Mutations in a nanobody modelled against Rhizobium meliloti protein R02472

The surface that the binder covers is a mostly helical face of R02472, an uncharacterized protein from Rhizobium meliloti, and it carries both hydrophobic and charged side chains. The binder is a nanobody (VHH) of 116 residues. All structures and all effects on binding described here are computed, not measured.

Target sequence: MRAAAPALSLLLCCTAPANAQQPEPDCRKAVSQMDLNICADQDYRAADAELNKTYRLVVAAMQATDKELGDIDAAYAGALEALKKAQRAWIGYRDGQCELAGFEARGGSMEPMLVSGCLAELTRKRTAELKELMESAEN

Starting nanobody: QLQLVESGGGLVQAGGSMRLSCAASGSISDYPMGWHRQAPGKQRELVAAIAGDVTDYDDSVKGRFTISRDNTKNTVYLQMNSLKVEDTAVYYCARLDINYGAYYYWGQGTQVTVSS

Co-folded model of the target and the binder:
Amino acid sequence: MRAAAPALSLLLCCTAPANAQQPEPDCRKAVSQMDLNICADQDYRAADAELNKTYRLVVAAMQATDKELGDIDAAYAGALEALKKAQRAWIGYRDGQCELAGFEARGGSMEPMLVSGCLAELTRKRTAELKELMESAEN
Amino acid sequence: QLQLVESGGGLVQAGGSMRLSCAASGSISDYPMGWHRQAPGKQRELVAAIAGDVTDYDDSVKGRFTISRDNTKNTVYLQMNSLKVEDTAVYYCARLDINYGAYYYWGQGTQVTVSS
Repeated sequence: MRAAAPALSLLLCCTAPANAQQPEPDCRKAVSQMDLNICADQDYRAADAELNKTYRLVVAAMQATDKELGDIDAAYAGALEALKKAQRAWIGYRDGQCELAGFEARGGSMEPMLVSGCLAELTRKRTAELKELMESAEN
Repeated sequence: QLQLVESGGGLVQAGGSMRLSCAASGSISDYPMGWHRQAPGKQRELVAAIAGDVTDYDDSVKGRFTISRDNTKNTVYLQMNSLKVEDTAVYYCARLDINYGAYYYWGQGTQVTVSS
């Protein structure tokens, strides 16, 4: 009763993550390693958001492909599972490759910038591949 | 696509001066540019950066090194004064292109060797 009730109440009252939103740096003016790391992370987050949006569209396209082919013959469906298999493998590739990209600055303040930059680049390349796949399917 | 070519390195005695140049094959005016260095057996580190009219320096070179650029020549400079043996490293020029996927365009590097 005594110890559990006060601690629980205090923790719940602090559940609003007071993200003291620091003004994001102007990445055209970033010169400190800290600001460059923040900017590289923002760029990766933007690339990731675009990939997720594109991936949802491609999932829908593969579902439609599987319905169309499956109405002809059930054994012809499988596009969605192939897409999911490819995406799972790609995530493993991305994470390993970008961990390697950081090793030139391993343990230093520049390491996060190199990792995030690699993540953004590979994520945008993947998004472009998925868009091409979807555009080919439309024709 | 963007190419960066460093030049101006070489051998110099401690206490001496040297200026590095980085010629870019395209525009640098709207991008942060930086000089980095990597000594044998050490991690690559940022030495100096410039974005617009704002600059920043690693504490180990502050007061001795000056980054500058000439946007009409697409060239970034590093003026290095009062050189120390500890400044011996391969020096790399980089352009940070956040707008195109956070590419860090790197040159091949130029060797700076400071003899005692």

Residues are numbered sequentially along each chain, without an antibody numbering scheme. Each step mutates the parent sequence, meaning the best design so far, and is compared with it. Mutations always belong to the binder.

Step 1. Predicted affinity with L96F, in CDR3, is essentially unaltered. An aromatic ring replaces a branched aliphatic side chain, but neither version can be placed reliably on the target, so there are no contacts to compare. The parent sequence keeps L96.

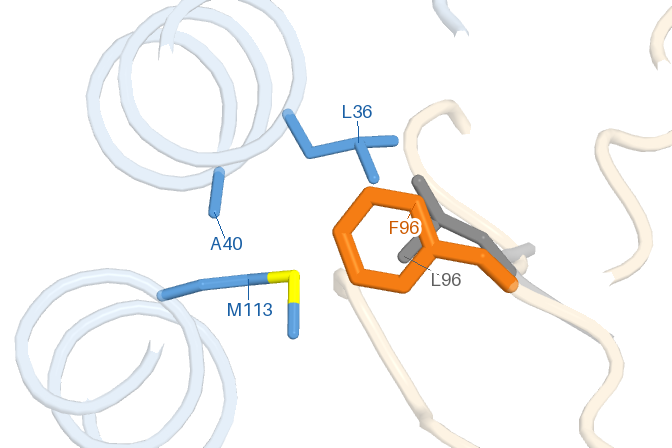
L96F near target L36, A40 and M113, with the old side chain in gray, the new one in orange and target residues in blue. Here and below, any dashes link polar atoms that lie close in one sampled model; some don't hold up in repeat predictions, and the text doesn't count them.

Step 2. Introducing N99D into CDR3 lowers the predicted affinity for the target. The mutation turns a neutral amide into a negatively charged group of similar shape. With the binding mode uncertain before and after, contacts cannot explain the loss, and N99 stays.

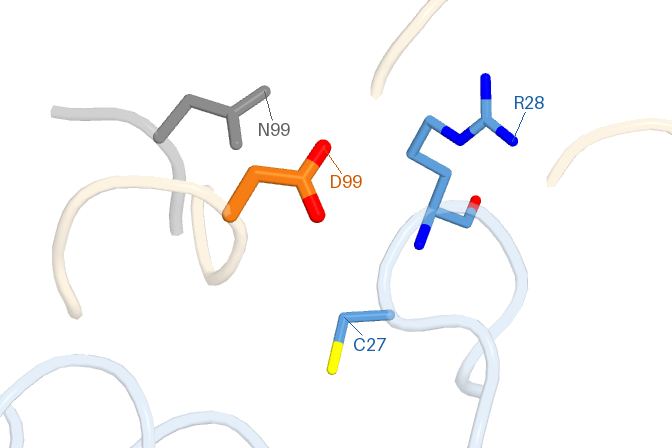
N99D with target C27 and R28.

Step 3. When it comes to Y100R, also in CDR3, modelled binding stays about where it was. Exchanging the aromatic ring for a long, positively charged side chain leaves the nanobody's placement unresolved, and the mutation is set aside.

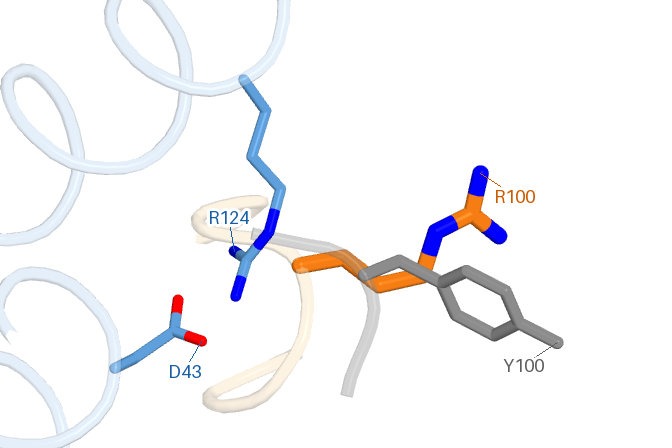
Y100R with target D43 and R124.

Step 4. Computed affinity with A102G is about the same. Removing the methyl group should give the CDR3 backbone more freedom, but no dependable complex emerges. The parent sequence retains A102.

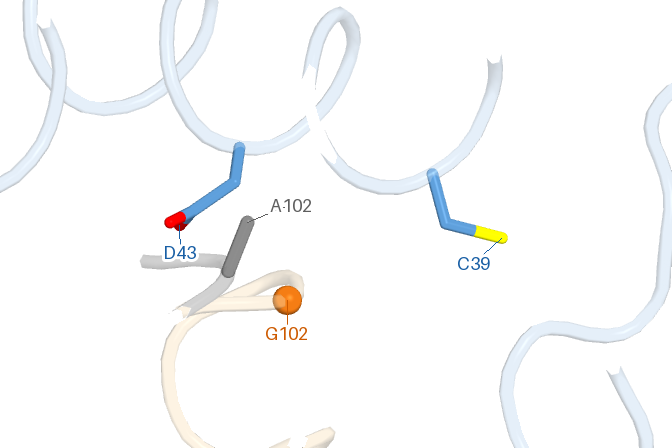
A102G with target C39 and D43, the old binder superimposed on the new pose.

Step 5. Introducing N99E leaves the predicted affinity roughly unchanged. Glutamate carries the same charge as the aspartate of step 2 on a longer side chain, so charge alone seems not to account for that earlier loss. The binding mode is still uncertain, and the starting nanobody remains the parent sequence.

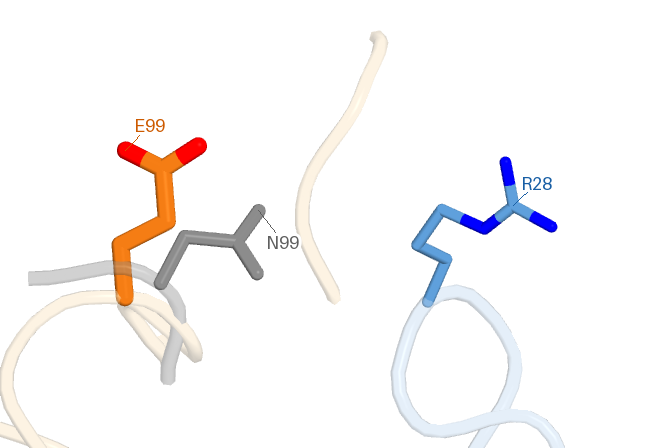
N99E with target R28.

Step 6. With P32K in CDR1 and Y100D and Y103R in CDR3, predicted binding gets better. The nanobody now takes a defined position on the target. Binder K32 hydrogen-bonds to the backbone of target C27, R28 and A30 and rests against target L36. Lysine suits such a site, since its amine can donate to exposed carbonyl oxygens while its hydrocarbon stem covers a leucine. Binder D100 makes no persistent contact, and binder R103 only grazes target E121. The contacts draw attention to K32, but the gain cannot be assigned to any one mutation. All three are carried forward.

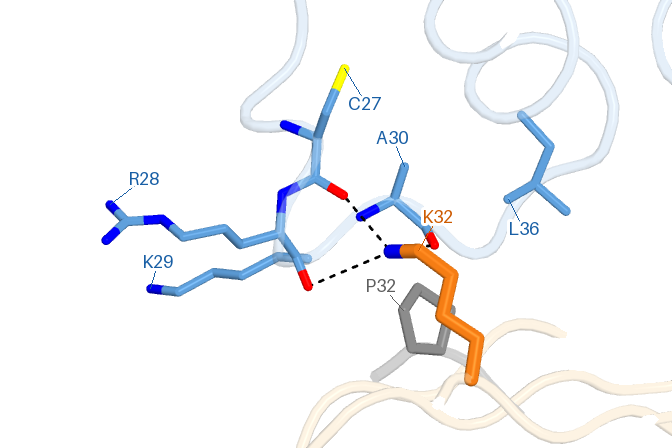
P32K with target C27, R28, K29, A30 and L36.

Step 7. Predicted affinity with I98V, in CDR3, is little changed. Binder I98 lies against target C39, A40 and M113, whereas the shorter valine meets A40 and D43. Elsewhere, binder L46 gains contact with target S32, and binder R103 settles against target E121. In exchange, binder K32 loses its hold on target R28 and L36, and binder H36 leaves target M110. These gains and losses may offset each other. I98 is retained.

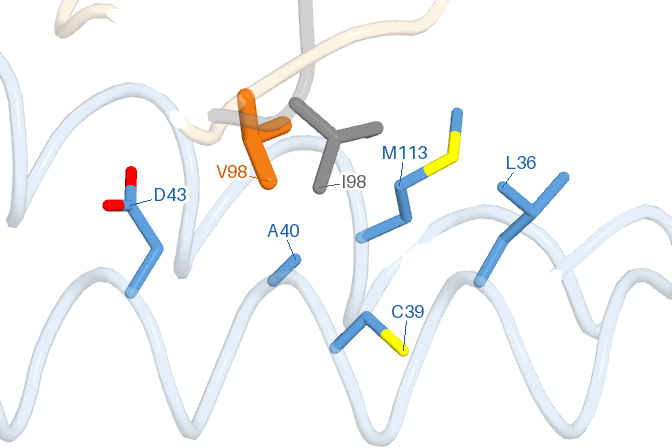
I98V with target L36, C39, A40, D43 and M113.

Step 8. Introducing D97V into CDR3 raises the predicted affinity. Neither residue at this position touches the target consistently, so the effect is probably indirect: a β-branched, uncharged side chain may favor a different set of the loop. Binder D100 now forms a salt bridge with target R124 and uses its backbone to hydrogen-bond to target D43. Binder I98 gains target L36 while releasing M113, and the contacts of binder H36 with target M110 and binder A102 with target G117 disappear. V97 joins the parent sequence.

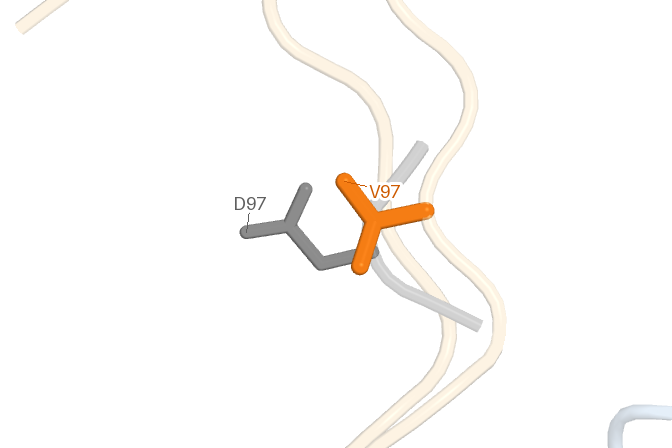
D97V, with no target residue close enough to be drawn.

Step 9. For the CDR3 combination N99Y, D100Y and A102G, modelled binding gets far worse. In the parent sequence, N99 brushes target D43, D100 bonds to target D43 and R124, and A102 sits against target A40 and M113. The variant can no longer be placed reliably at all. Losing a charge pair, adding bulky rings and removing a small packing group could each contribute, and this step does not separate them. None is kept.

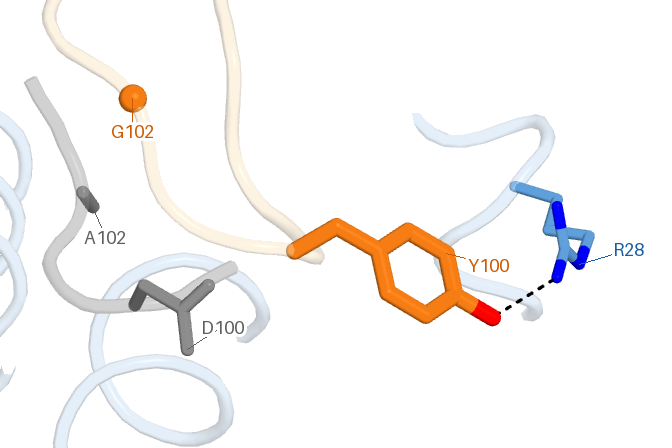
D100Y and A102G with target R28, the old binder superimposed on the new pose.

Step 10. Computed affinity with A49P in CDR2 plus I98Y and N99H in CDR3 is severely compromised. Binder P49 still touches target V31, binder Y98 trades target L36 for C27 while keeping C39, and binder H99 lies more fully against target D43. Binder R103 gains a salt bridge with target E121. In CDR2, V54 shifts from target K29 to V31, and D56 loses target V31 and S32. Proline may distort the CDR2 backbone, or tyrosine may fit poorly where isoleucine sat, but neither is tested alone. The parent sequence stands.

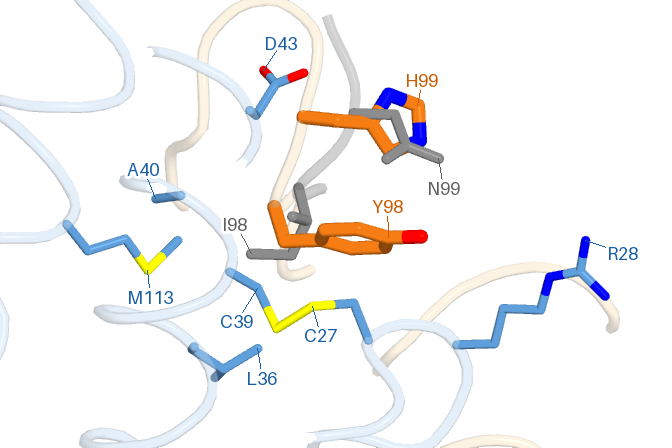
I98Y and N99H with target residues including C27, L36, C39 and D43.

Step 11. Introducing D100Y alone lowers the predicted affinity. The tyrosine keeps the main-chain hydrogen bond to target D43 and leans on target R124, but cannot form the salt bridge. Binder K32 also loses contact with target L36. The charge pair with R124 thus appears to outweigh any repulsion between binder D100 and the nearby target D43. The drop is smaller than in step 9, suggesting that the other mutations there added to the damage. D100 stays.

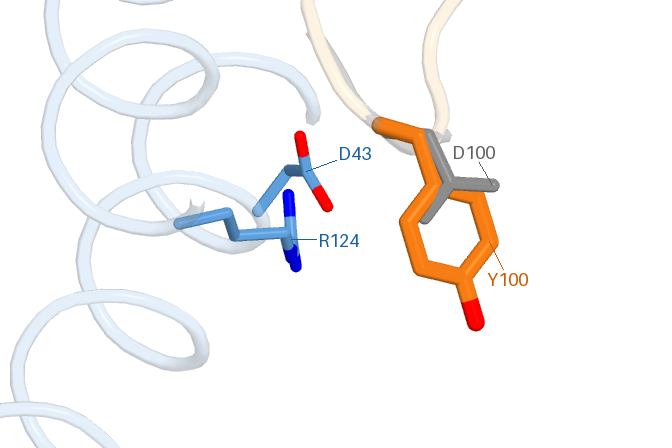
D100Y with target D43 and R124.

Step 12. When it comes to A51V, in CDR2, predicted binding gets slightly better. The alanine only skims target R28 and V31, whereas valine reaches far enough to fit against target K29 and V31. Its extra methyl groups plausibly cover more of the nonpolar surface offered by the lysine stem and the valine. Binder H36 also regains target M110. V51 is carried forward.

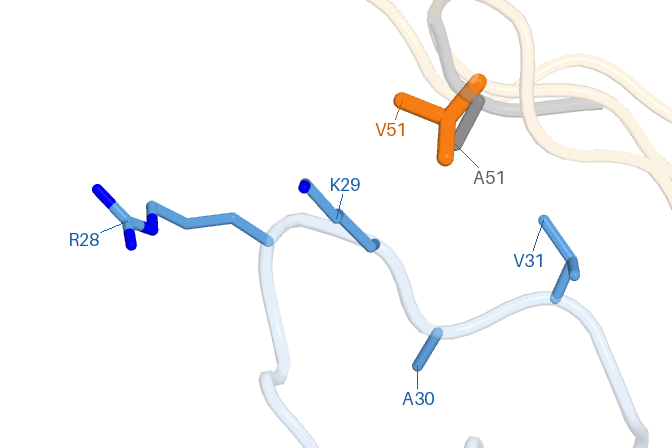
A51V with target R28, K29, A30 and V31.

Step 13. Modelled affinity with G101Y, in CDR3, is greatly reduced. The glycine backbone hydrogen-bonds to target D43, while the tyrosine gives up that bond and presses against target C39, A40, D43 and M113. Distant contacts change as well. Binder Q43 meets target G107 and G108, and binder L46 meets target S32, but binder K32 loses its bond to target R28 and its contact with L36, and binder H36 leaves target M110. A rigid ring wedged here may push the nanobody out of its preferred seating, so added contacts need not mean a better fit. G101 is retained.

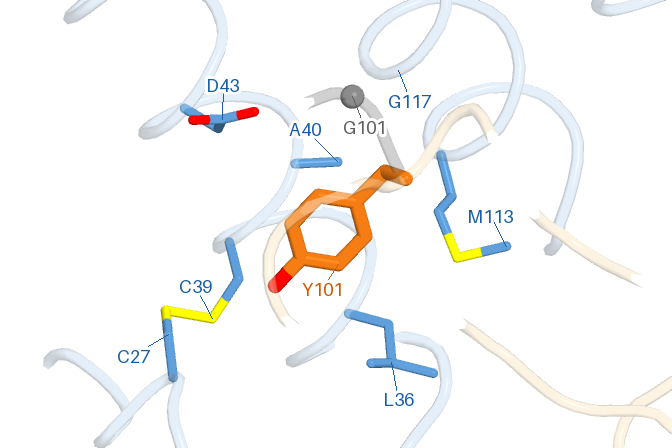
G101Y with target residues including C39, A40, D43 and M113.

Step 14. Introducing L96I into CDR3 raises the predicted affinity. Both isomers rest on target L36, and the only other change is the loss of the contact between binder H36 and target M110, so the contacts do not explain the gain. Branching closer to the backbone might steady the base of the loop. I96 enters the parent sequence.

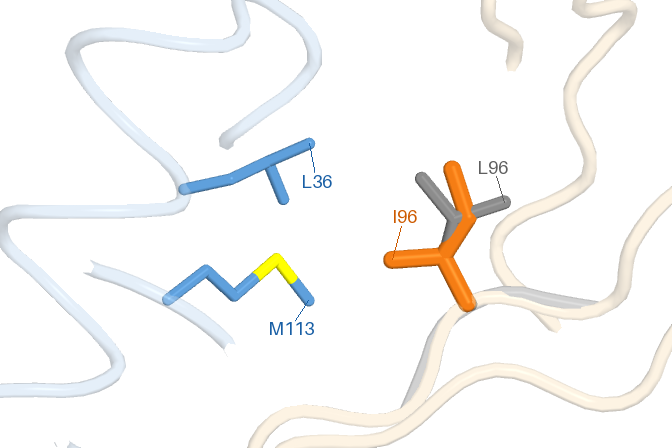
L96I with target L36 and M113.

Step 15. With G101R, computed binding stays about where it was. The backbone hydrogen bond to target D43 is lost, but the arginine lies along target G117 and E121 and forms a salt bridge with E121. Binder R44 gains target M110, binder I98 gains target M113, and the backbones of binder D100 and target E121 become hydrogen-bonded. Position 101 can therefore hold a large residue, perhaps because flexible arginine reaches a compensating partner where the tyrosine of step 13 does not. The parent sequence keeps G101.

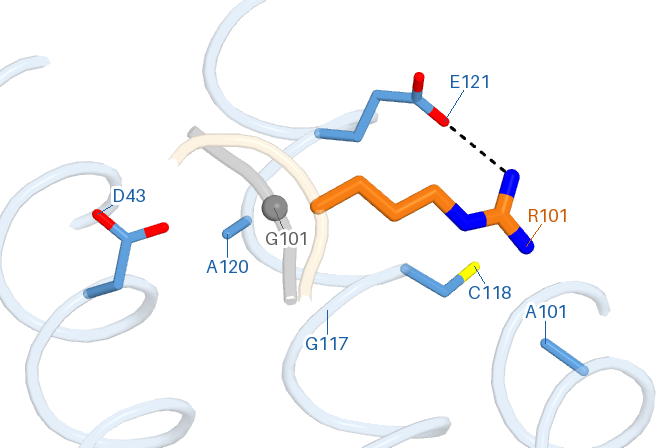
G101R with target residues including D43, G117, A120 and E121.

The best design overall is the one from step 14, carrying P32K, A51V, L96I, D97V, Y100D and Y103R. Its predicted binding is far better than that of the starting nanobody, and its interface is modelled with confidence.

Final sequence: QLQLVESGGGLVQAGGSMRLSCAASGSISDYKMGWHRQAPGKQRELVAAIVGDVTDYDDSVKGRFTISRDNTKNTVYLQMNSLKVEDTAVYYCARIVINDGARYYWGQGTQVTVSS

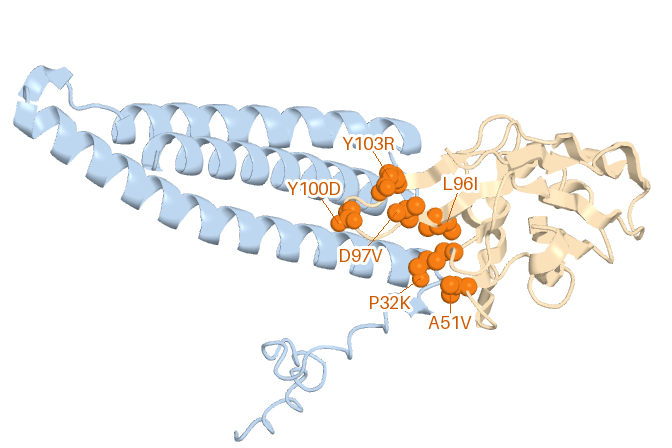
The whole final complex, with the target in pale blue, the binder in pale orange and the side chains that differ from the start as orange spheres.

The predictions favor a binder that covers the target's nonpolar patch and places polar groups around it. In CDR3, aliphatic I96 and I98 cover target L36, with I98 also on C39, and small A102 fits against target A40 and M113. Binder Y104 lies on target M110, M113 and L114 and hydrogen-bonds to Q33, while framework W106 also covers M110, although neither aromatic position is varied here. In CDR2, A49, V51, V54 and D56 meet target K29, V31 and S32, with valine slightly preferred to alanine at 51.

Among the binder's polar positions, the favored designs have lysine at 32 to bond with the backbone of target C27, R28 and A30, though its effect is never isolated, and aspartate at 100 to pair with target R124. Valine is preferred to aspartate at 97 despite making no lasting contact. The predictions disfavor tyrosine at 100 and especially at 101, where glycine or arginine serves about equally well. They also strongly disfavor the combinations that bring aromatic residues into 98 to 100 alongside proline at 49 or glycine at 102.